Biochemist: The target is a nucleotidyltransferase substrate binding protein (TIGR01987 family) from Bacteroidota.

Target sequence: MDTRWIQRFNNLNKAISSLSVSLLEDTSNNITLRAGVIQFFEMTFVLAWKTLKDYLNEIGYDEVNSPRSAIKKAFEIGIVDDGHLWLKALEDRNLTAHTYEEETAIEVERLIRESYYPMVLELQKKLEQVRNAEGV

Starting minibinder: DDYYEDEYDDEAKSFIKILRRYYKFIKEEREDGKPSSKSVELFIEFLREIIDWFEDDEDFVREIEELRKEIEELAEDQ

Here is the predicted structure of the unmutated complex.
Amino acid sequence: MDTRWIQRFNNLNKAISSLSVSLLEDTSNNITLRAGVIQFFEMTFVLAWKTLKDYLNEIGYDEVNSPRSAIKKAFEIGIVDDGHLWLKALEDRNLTAHTYEEETAIEVERLIRESYYPMVLELQKKLEQVRNAEGV
Amino acid sequence: DDYYEDEYDDEAKSFIKILRRYYKFIKEEREDGKPSSKSVELFIEFLREIIDWFEDDEDFVREIEELRKEIEELAEDQ
Repeated sequence: MDTRWIQRFNNLNKAISSLSVSLLEDTSNNITLRAGVIQFFEMTFVLAWKTLKDYLNEIGYDEVNSPRSAIKKAFEIGIVDDGHLWLKALEDRNLTAHTYEEETAIEVERLIRESYYPMVLELQKKLEQVRNAEGV
Repeated sequence: DDYYEDEYDDEAKSFIKILRRYYKFIKEEREDGKPSSKSVELFIEFLREIIDWFEDDEDFVREIEELRKEIEELAEDQ
């Protein structure tokens, strides 16, 4: 029915929706709500790079099999505009997944709100355009 | 880099790990006497949605149901 990258893209869209709901909350004095935002971003990021991987594999880049390689190839072929921001997001996602410290979490949440969430929305828009072009 | 290898082939397992870490935050806040009902609500709502993402993965579904029961019991003890 749907191709593999489109199936994962559907889950990415659901994850983006959940992240957007969590971003409506005021986290300034609530450690647990902040952890929630970061958790929803972590899941969104996993789905984003795996959607990129699935798409890139489908169009012939079978060597793409990691977050870093998916981001680099997506930038090279124009699916993402800001490869450095994506690589910074990967770094921050790995940091909060490996070691969670509140000072780091405050800064990462700020970057999610100001930079990474808009970045993911840009990817969503781009992949929707790709999906529509393939539907014809 | 250390964690991206685990995520290549087992997305469901990766998500369970993330969800259990968030549950630990919720549980620790309750134990400190500073409960957040909004965090519990968001977690429960998300568990209801995510269970269908890997519905053919019996281990994933079982883990999500266990987390749902645990968080609902935690909310009732309030």

Structural biologist: All structures here are computer models, and binding effects are predicted from them rather than measured.

Biochemist: Are leucine in place of binder Tyr22, valine in place of Ser39 and methionine in place of Phe46 together deleterious to binding?

Structural biologist: Yes, severely, by prediction. In helix 1, Leu22 keeps tyrosine's partners, target Ala35, Gly36 and Gln39. In helix 2, Val39 adds target Leu33, while Met46 loses target Ser18. The binder also shifts, so blame is hard to assign.

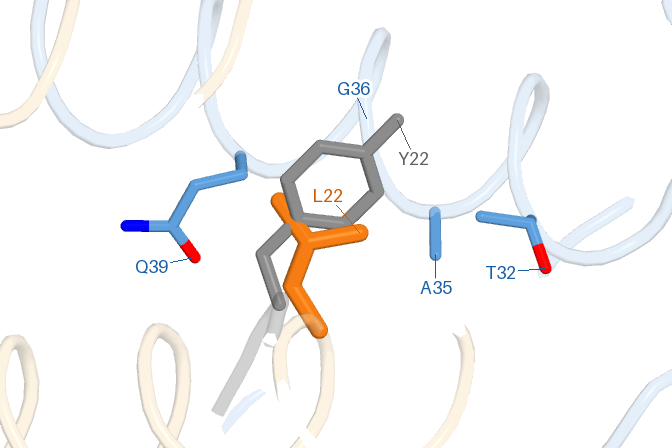
Leucine in place of Tyr22 near target Ala35, Gly36 and Gln39, with the old side chain gray, the new orange and target residues blue. Only one of the repeated predictions is pictured each time, with dashes for its possible hydrogen bonds; some don't hold up in repeat predictions, and the text doesn't count them.

Biochemist: Does methionine in place of Phe46 alone outperform the running best, still the starting design?

Structural biologist: No, it is predicted to underperform. Phenylalanine touches target Ser18, Phe40 and Met43; methionine keeps only Phe40. A broad ring probably fills this largely hydrophobic patch better.

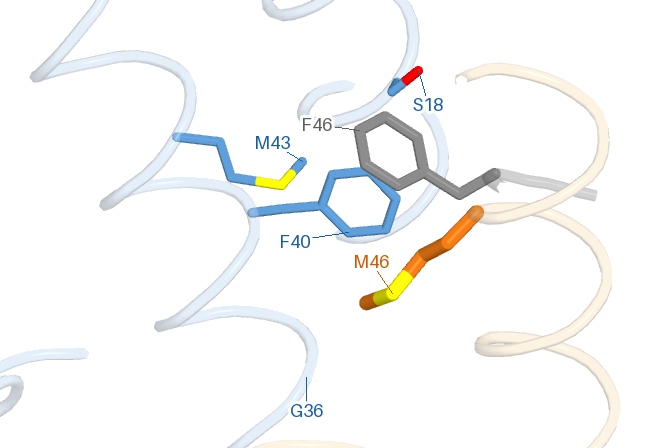
Methionine in place of Phe46, with target Ser18, Phe40 and Met43.

Biochemist: Say we engineered leucine in place of Trp53. Gain, loss or no real change?

Structural biologist: A large predicted loss. From helix 2, tryptophan spans target Asn11, Lys14, Ala15 and Leu47. Leucine, apparently too small, only grazes Leu47.

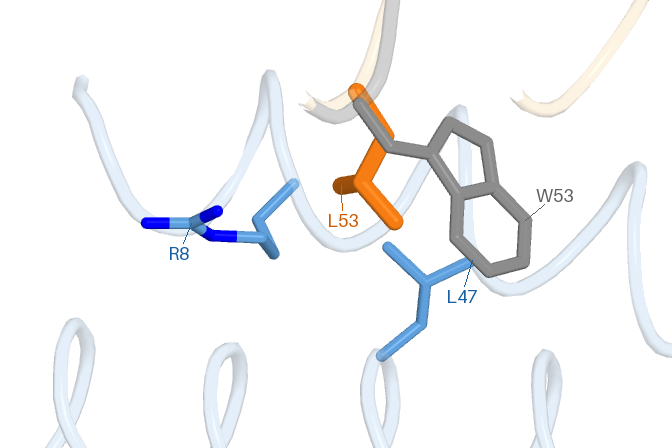
Leucine in place of Trp53 near target Arg8 and Leu47, with the old binder laid onto the new pose.

Biochemist: Do glutamate in place of Tyr4, histidine in place of Tyr22 and proline in place of Phe25 give better affinity?

Structural biologist: No, far poorer predicted affinity. Loop position 4 has no lasting target contact either way. His22 gains hydrogen bonds to target Glu42 and Ala35's backbone, but Pro25 loses phenylalanine's packing against target Ile31 and Tyr100. Proline may also distort helix 1.

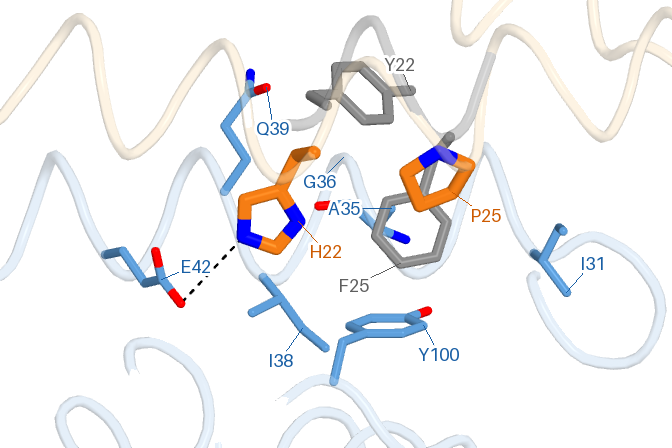
Histidine in place of Tyr22 and proline in place of Phe25, with target Ile31, Ala35, Glu42 and Tyr100.

Biochemist: Which way does affinity move with leucine in place of Tyr8, lysine in place of Arg21 and leucine in place of Trp53?

Structural biologist: Sharply downward, by prediction, with no reliable placement of the binder. In helix 1, Tyr8 originally touches target Trp49 and Pro67, and Arg21 pairs with target Glu42. Losing Trp53, already costly alone, could be enough.

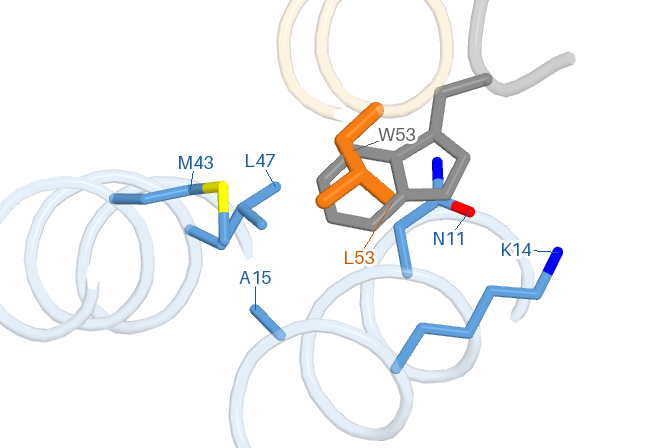
Leucine in place of Trp53, with target Asn11, Lys14 and Leu47.

Biochemist: Are glutamate in place of Tyr4, leucine in place of Tyr22 and alanine in place of Phe25 deleterious?

Structural biologist: Yes, strongly, in the prediction. The binding arrangement is too uncertain to read. Removing both rings that flank target Ala35 is a plausible cause.

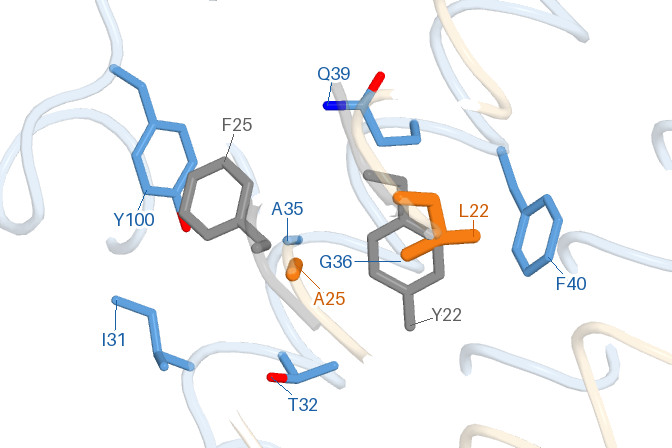
Leucine in place of Tyr22 and alanine in place of Phe25, with target Ile31, Ala35, Gln39 and Tyr100.

Biochemist: Does a candidate with lysine in place of Glu11, methionine in place of Tyr22 and tyrosine in place of Phe46 outperform the running best?

Structural biologist: No, it is predicted to underperform badly, without a trustworthy pose. Glu11, in helix 1, forms a salt bridge with target Arg8, which lysine might repel, but the mutations cannot be separated.

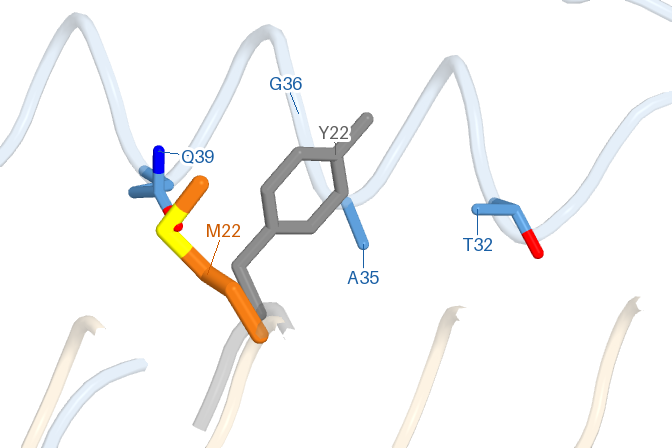
Methionine in place of Tyr22 near target Ala35, Gly36 and Gln39, with the variant laid onto the earlier pose.

Biochemist: Say we engineered glutamate in place of Tyr4, valine in place of Ile26 and leucine in place of Glu49. Gain, loss or no real change?

Structural biologist: A large predicted gain, making this the running best. Position 4 stays off the target, and position 26, in helix 1, still brushes target Thr32. In helix 2, Leu49 packs against target Lys14 and Met43, where glutamate had no stable contact. That nonpolar packing is the likeliest contributor, though it is never tested alone.

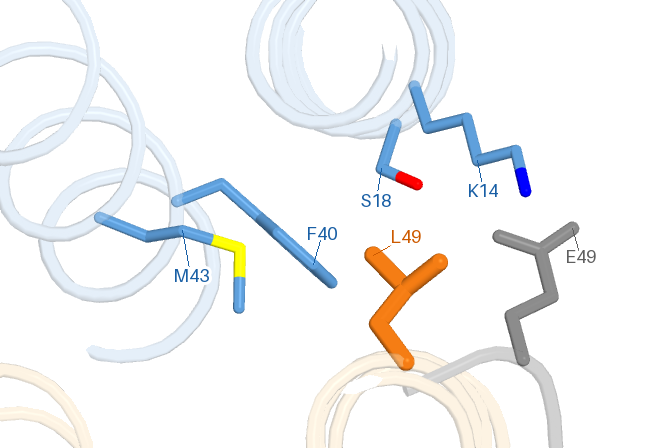
Leucine in place of Glu49, with target Lys14 and Met43.

Biochemist: Does serine in place of Phe25 give better affinity than this running best has?

Structural biologist: No, much poorer predicted affinity. Phenylalanine covers target Ile31, Thr32, Ala35 and Tyr100; serine reaches only Thr32. Its backbone hydrogen bond there seems a poor substitute for the ring's packing.

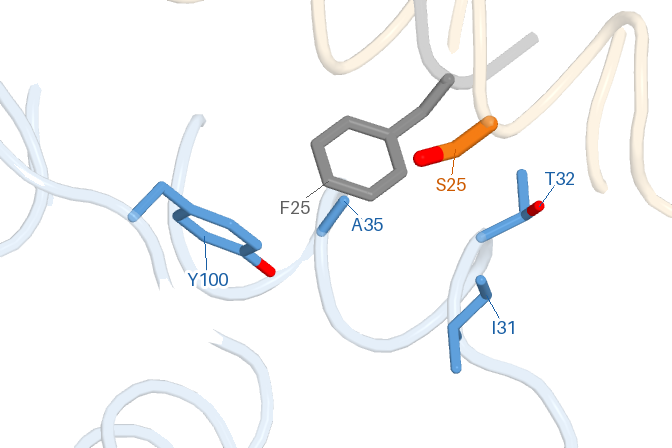
Serine in place of Phe25, with target Ile31, Thr32, Ala35 and Tyr100.

Biochemist: Which direction does affinity move with leucine in place of Glu45?

Structural biologist: Upward, by prediction, so this becomes the running best. This helix 2 position trades a hydrogen bond to target Ser18 for packing against Ser18 and Val21, keeping Phe40. That greasy patch probably prefers leucine to a charge, even though binder Asp52 loses its salt bridge with target Lys14.

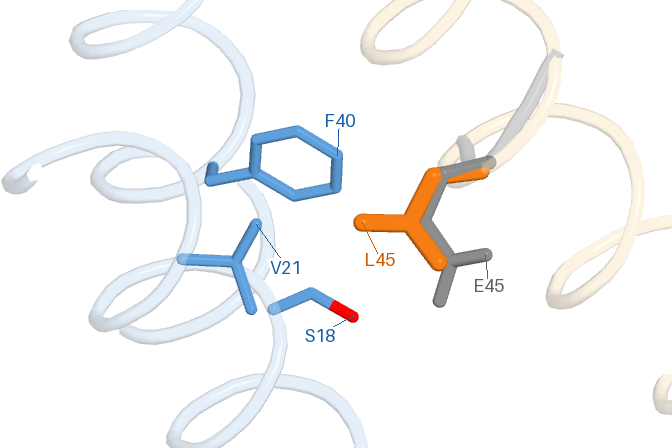
Leucine in place of Glu45, with target Ser18, Val21 and Phe40.

Biochemist: Are tyrosine in place of Arg30, methionine in place of Phe46 and asparagine in place of Gln78 deleterious?

Structural biologist: Yes, they are predicted to be. Loop positions 30 and 78 make no steady target contact before or after. Met46 keeps target Phe40 and Met43 but loses Gln39, consistent with methionine's earlier cost here.

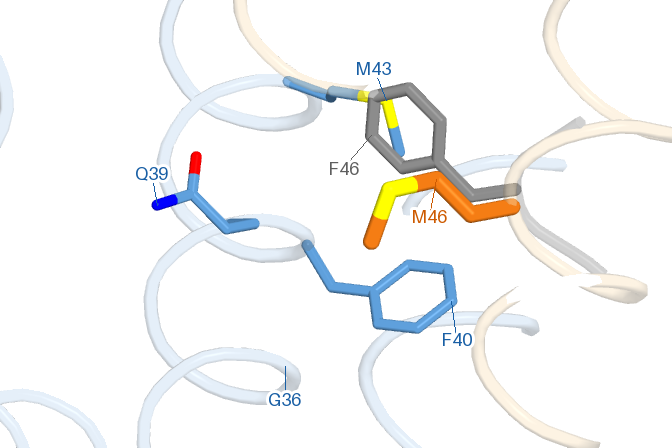
Methionine in place of Phe46, with target Gln39, Phe40 and Met43.

Biochemist: Does methionine in place of Leu42 outperform the running best?

Structural biologist: No, it is predicted to underperform. From helix 2, it keeps leucine's contacts with target Ser22, Gly36, Gln39 and Phe40 and adds Glu25 and Leu33. Binder Leu45 does lose target Val21, but the contacts don't clearly explain the decline.

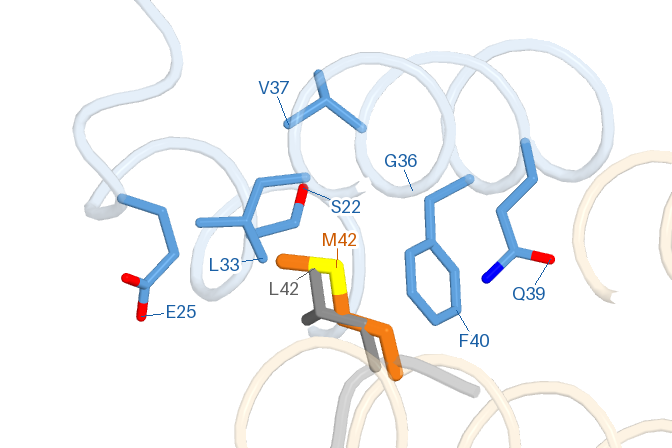
Methionine in place of Leu42, with target Ser22, Glu25, Leu33, Gly36 and Phe40.

Biochemist: Say we engineered lysine in place of Glu5, leucine in place of Tyr22 and arginine in place of Lys38. Gain, loss or no real change?

Structural biologist: A large predicted loss. Loop position 5 stays clear of the target, and Arg38, in helix 2, preserves the salt bridge with target Glu25. Suspicion falls on Leu22, which keeps target Ala35 but gives up Thr32, Gly36 and Gln39.

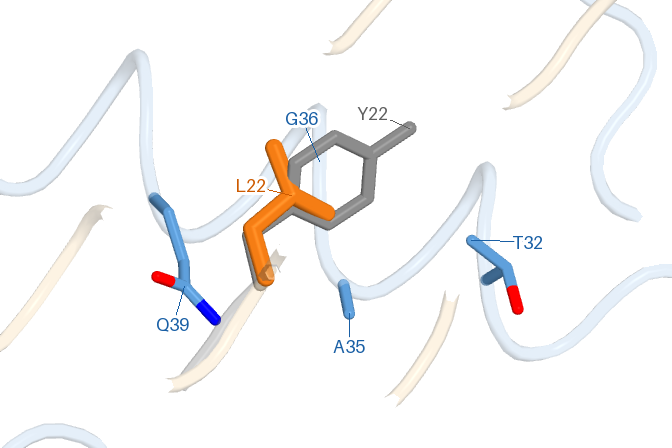
Leucine in place of Tyr22, with target Thr32, Ala35, Gly36 and Gln39.

Biochemist: Does glycine in place of Lys38 give better affinity?

Structural biologist: No, about equal predicted affinity, so the running best stands. The salt bridge with target Glu25 disappears, suggesting it contributes little, perhaps because water competes for both charges.

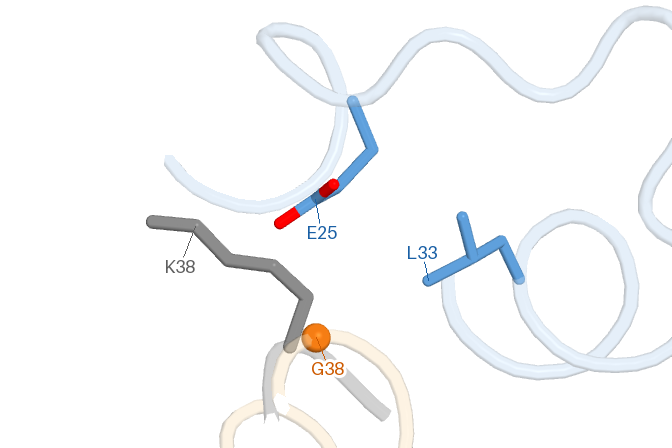
Glycine in place of Lys38, with target Glu25 and Leu33.

Biochemist: Where does affinity go with phenylalanine in place of Ile18, leucine in place of Tyr22 and leucine in place of Trp53?

Structural biologist: Steeply downward in the prediction, and no dependable pose emerges. Ile18, in helix 1, normally lies against target Gln39 and Glu42. With the rings at 22 and 53 also gone, Phe18's own effect is unknown.

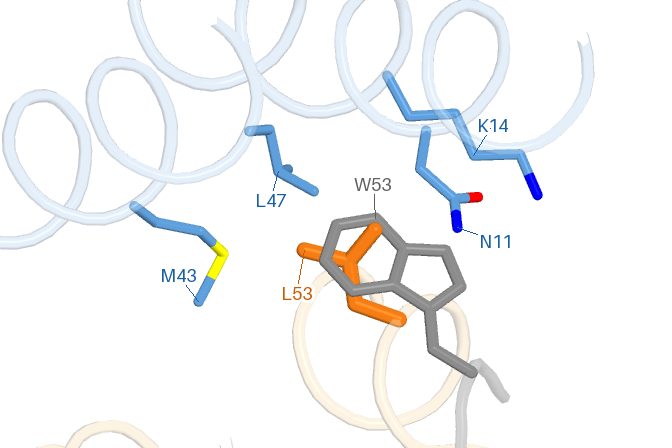
Leucine in place of Trp53, with target Asn11, Met43 and Leu47.

Biochemist: Is arginine in place of Lys38 deleterious on its own?

Structural biologist: No, it is predicted to be neutral and is not carried forward. Arginine pairs with target Glu25 as lysine does, which strengthens the suspicion of Leu22 in the earlier Arg38 candidate.

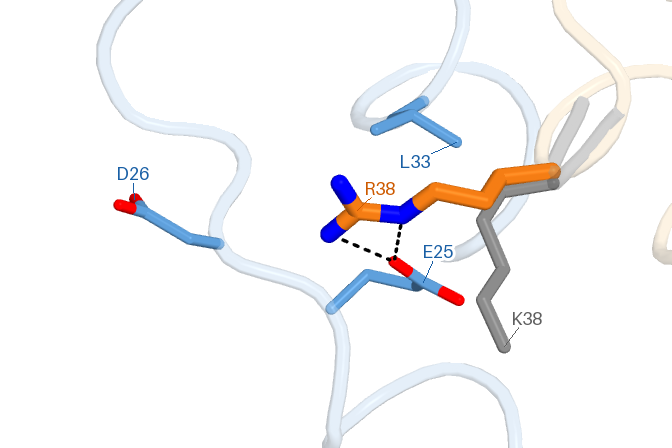
Arginine in place of Lys38, with target Glu25 and Leu33.

Biochemist: Does a candidate with asparagine in place of Leu19, histidine in place of Lys38 and methionine in place of Ser39 outperform the running best?

Structural biologist: No, it falls far short in the prediction. Position 19, in helix 1, remains marginal, and His38 loses the seemingly dispensable salt bridge. Where serine only skims the target, Met39 presses against target Ser22, Gly36 and Phe40, all partners of binder Leu42. The binder shifts and Leu42 loses Gly36, suggesting crowding.

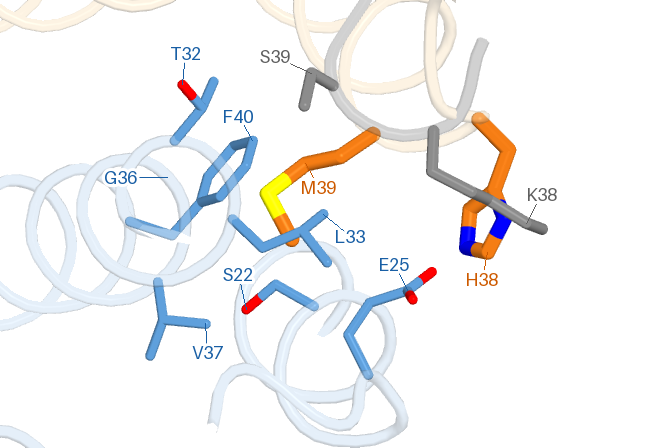
Methionine in place of Ser39 and histidine in place of Lys38, with target Ser22, Glu25, Gly36 and Phe40.

Biochemist: Say we engineered tyrosine in place of Phe25, glutamine in place of Phe46 and leucine in place of Trp53. Gain, loss or no real change?

Structural biologist: A predicted loss. Tyr25 retains only target Ala35, Gln46 loses target Gln39, and Leu53 loses target Met43, Leu47 and the hydrogen bond to Asn11. Any of these could contribute.

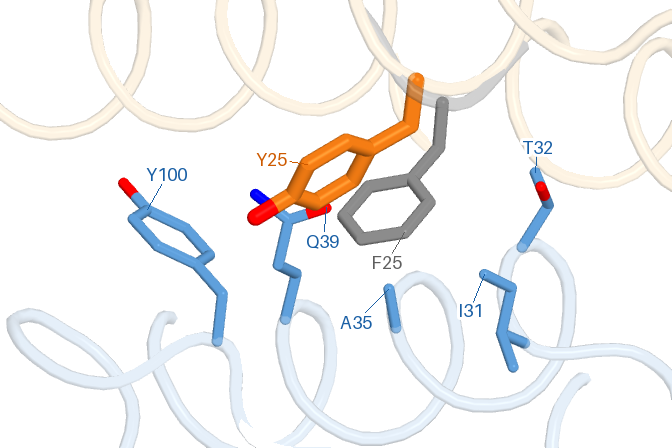
Tyrosine in place of Phe25, with target Ile31, Thr32, Ala35 and Tyr100.

Biochemist: Which design is best overall?

Structural biologist: The one carrying Glu4, Val26, Leu45 and Leu49. It is predicted to bind far better than the start, with a confidently modelled interface.

Final sequence: DDYEEDEYDDEAKSFIKILRRYYKFVKEEREDGKPSSKSVELFILFLRLIIDWFEDDEDFVREIEELRKEIEELAEDQ

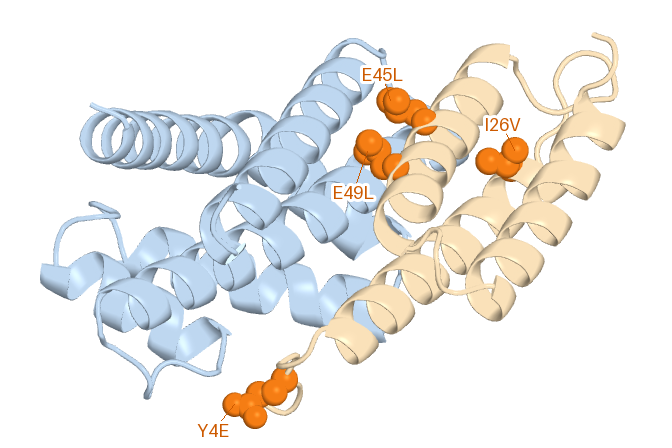
The final complex, with the target pale blue, the binder pale orange and side chains differing from the start as orange spheres.

Biochemist: What does this target want from a binder?

Structural biologist: The predictions favor hydrophobic packing from both helices. Keep aromatic rings at binder Phe25, against target Ile31 and Tyr100; Phe46, against target Phe40 and Met43; and Trp53, against target Asn11 and Leu47. Tyr22, over target Ala35 and Gly36, also looks important, though it is never changed alone.

Leucine is favored at binder positions 42 and 45, around target Phe40, and probably at 49, beside target Met43. Binder Glu11 and Arg21 pair with target Arg8 and Glu42, but their individual worth is untested, while position 38 tolerates glycine or arginine.

The predictions argue against shrinking the aromatic anchors, putting glutamate at 45 or probably 49, using methionine at 42, and possibly adding bulk at 39.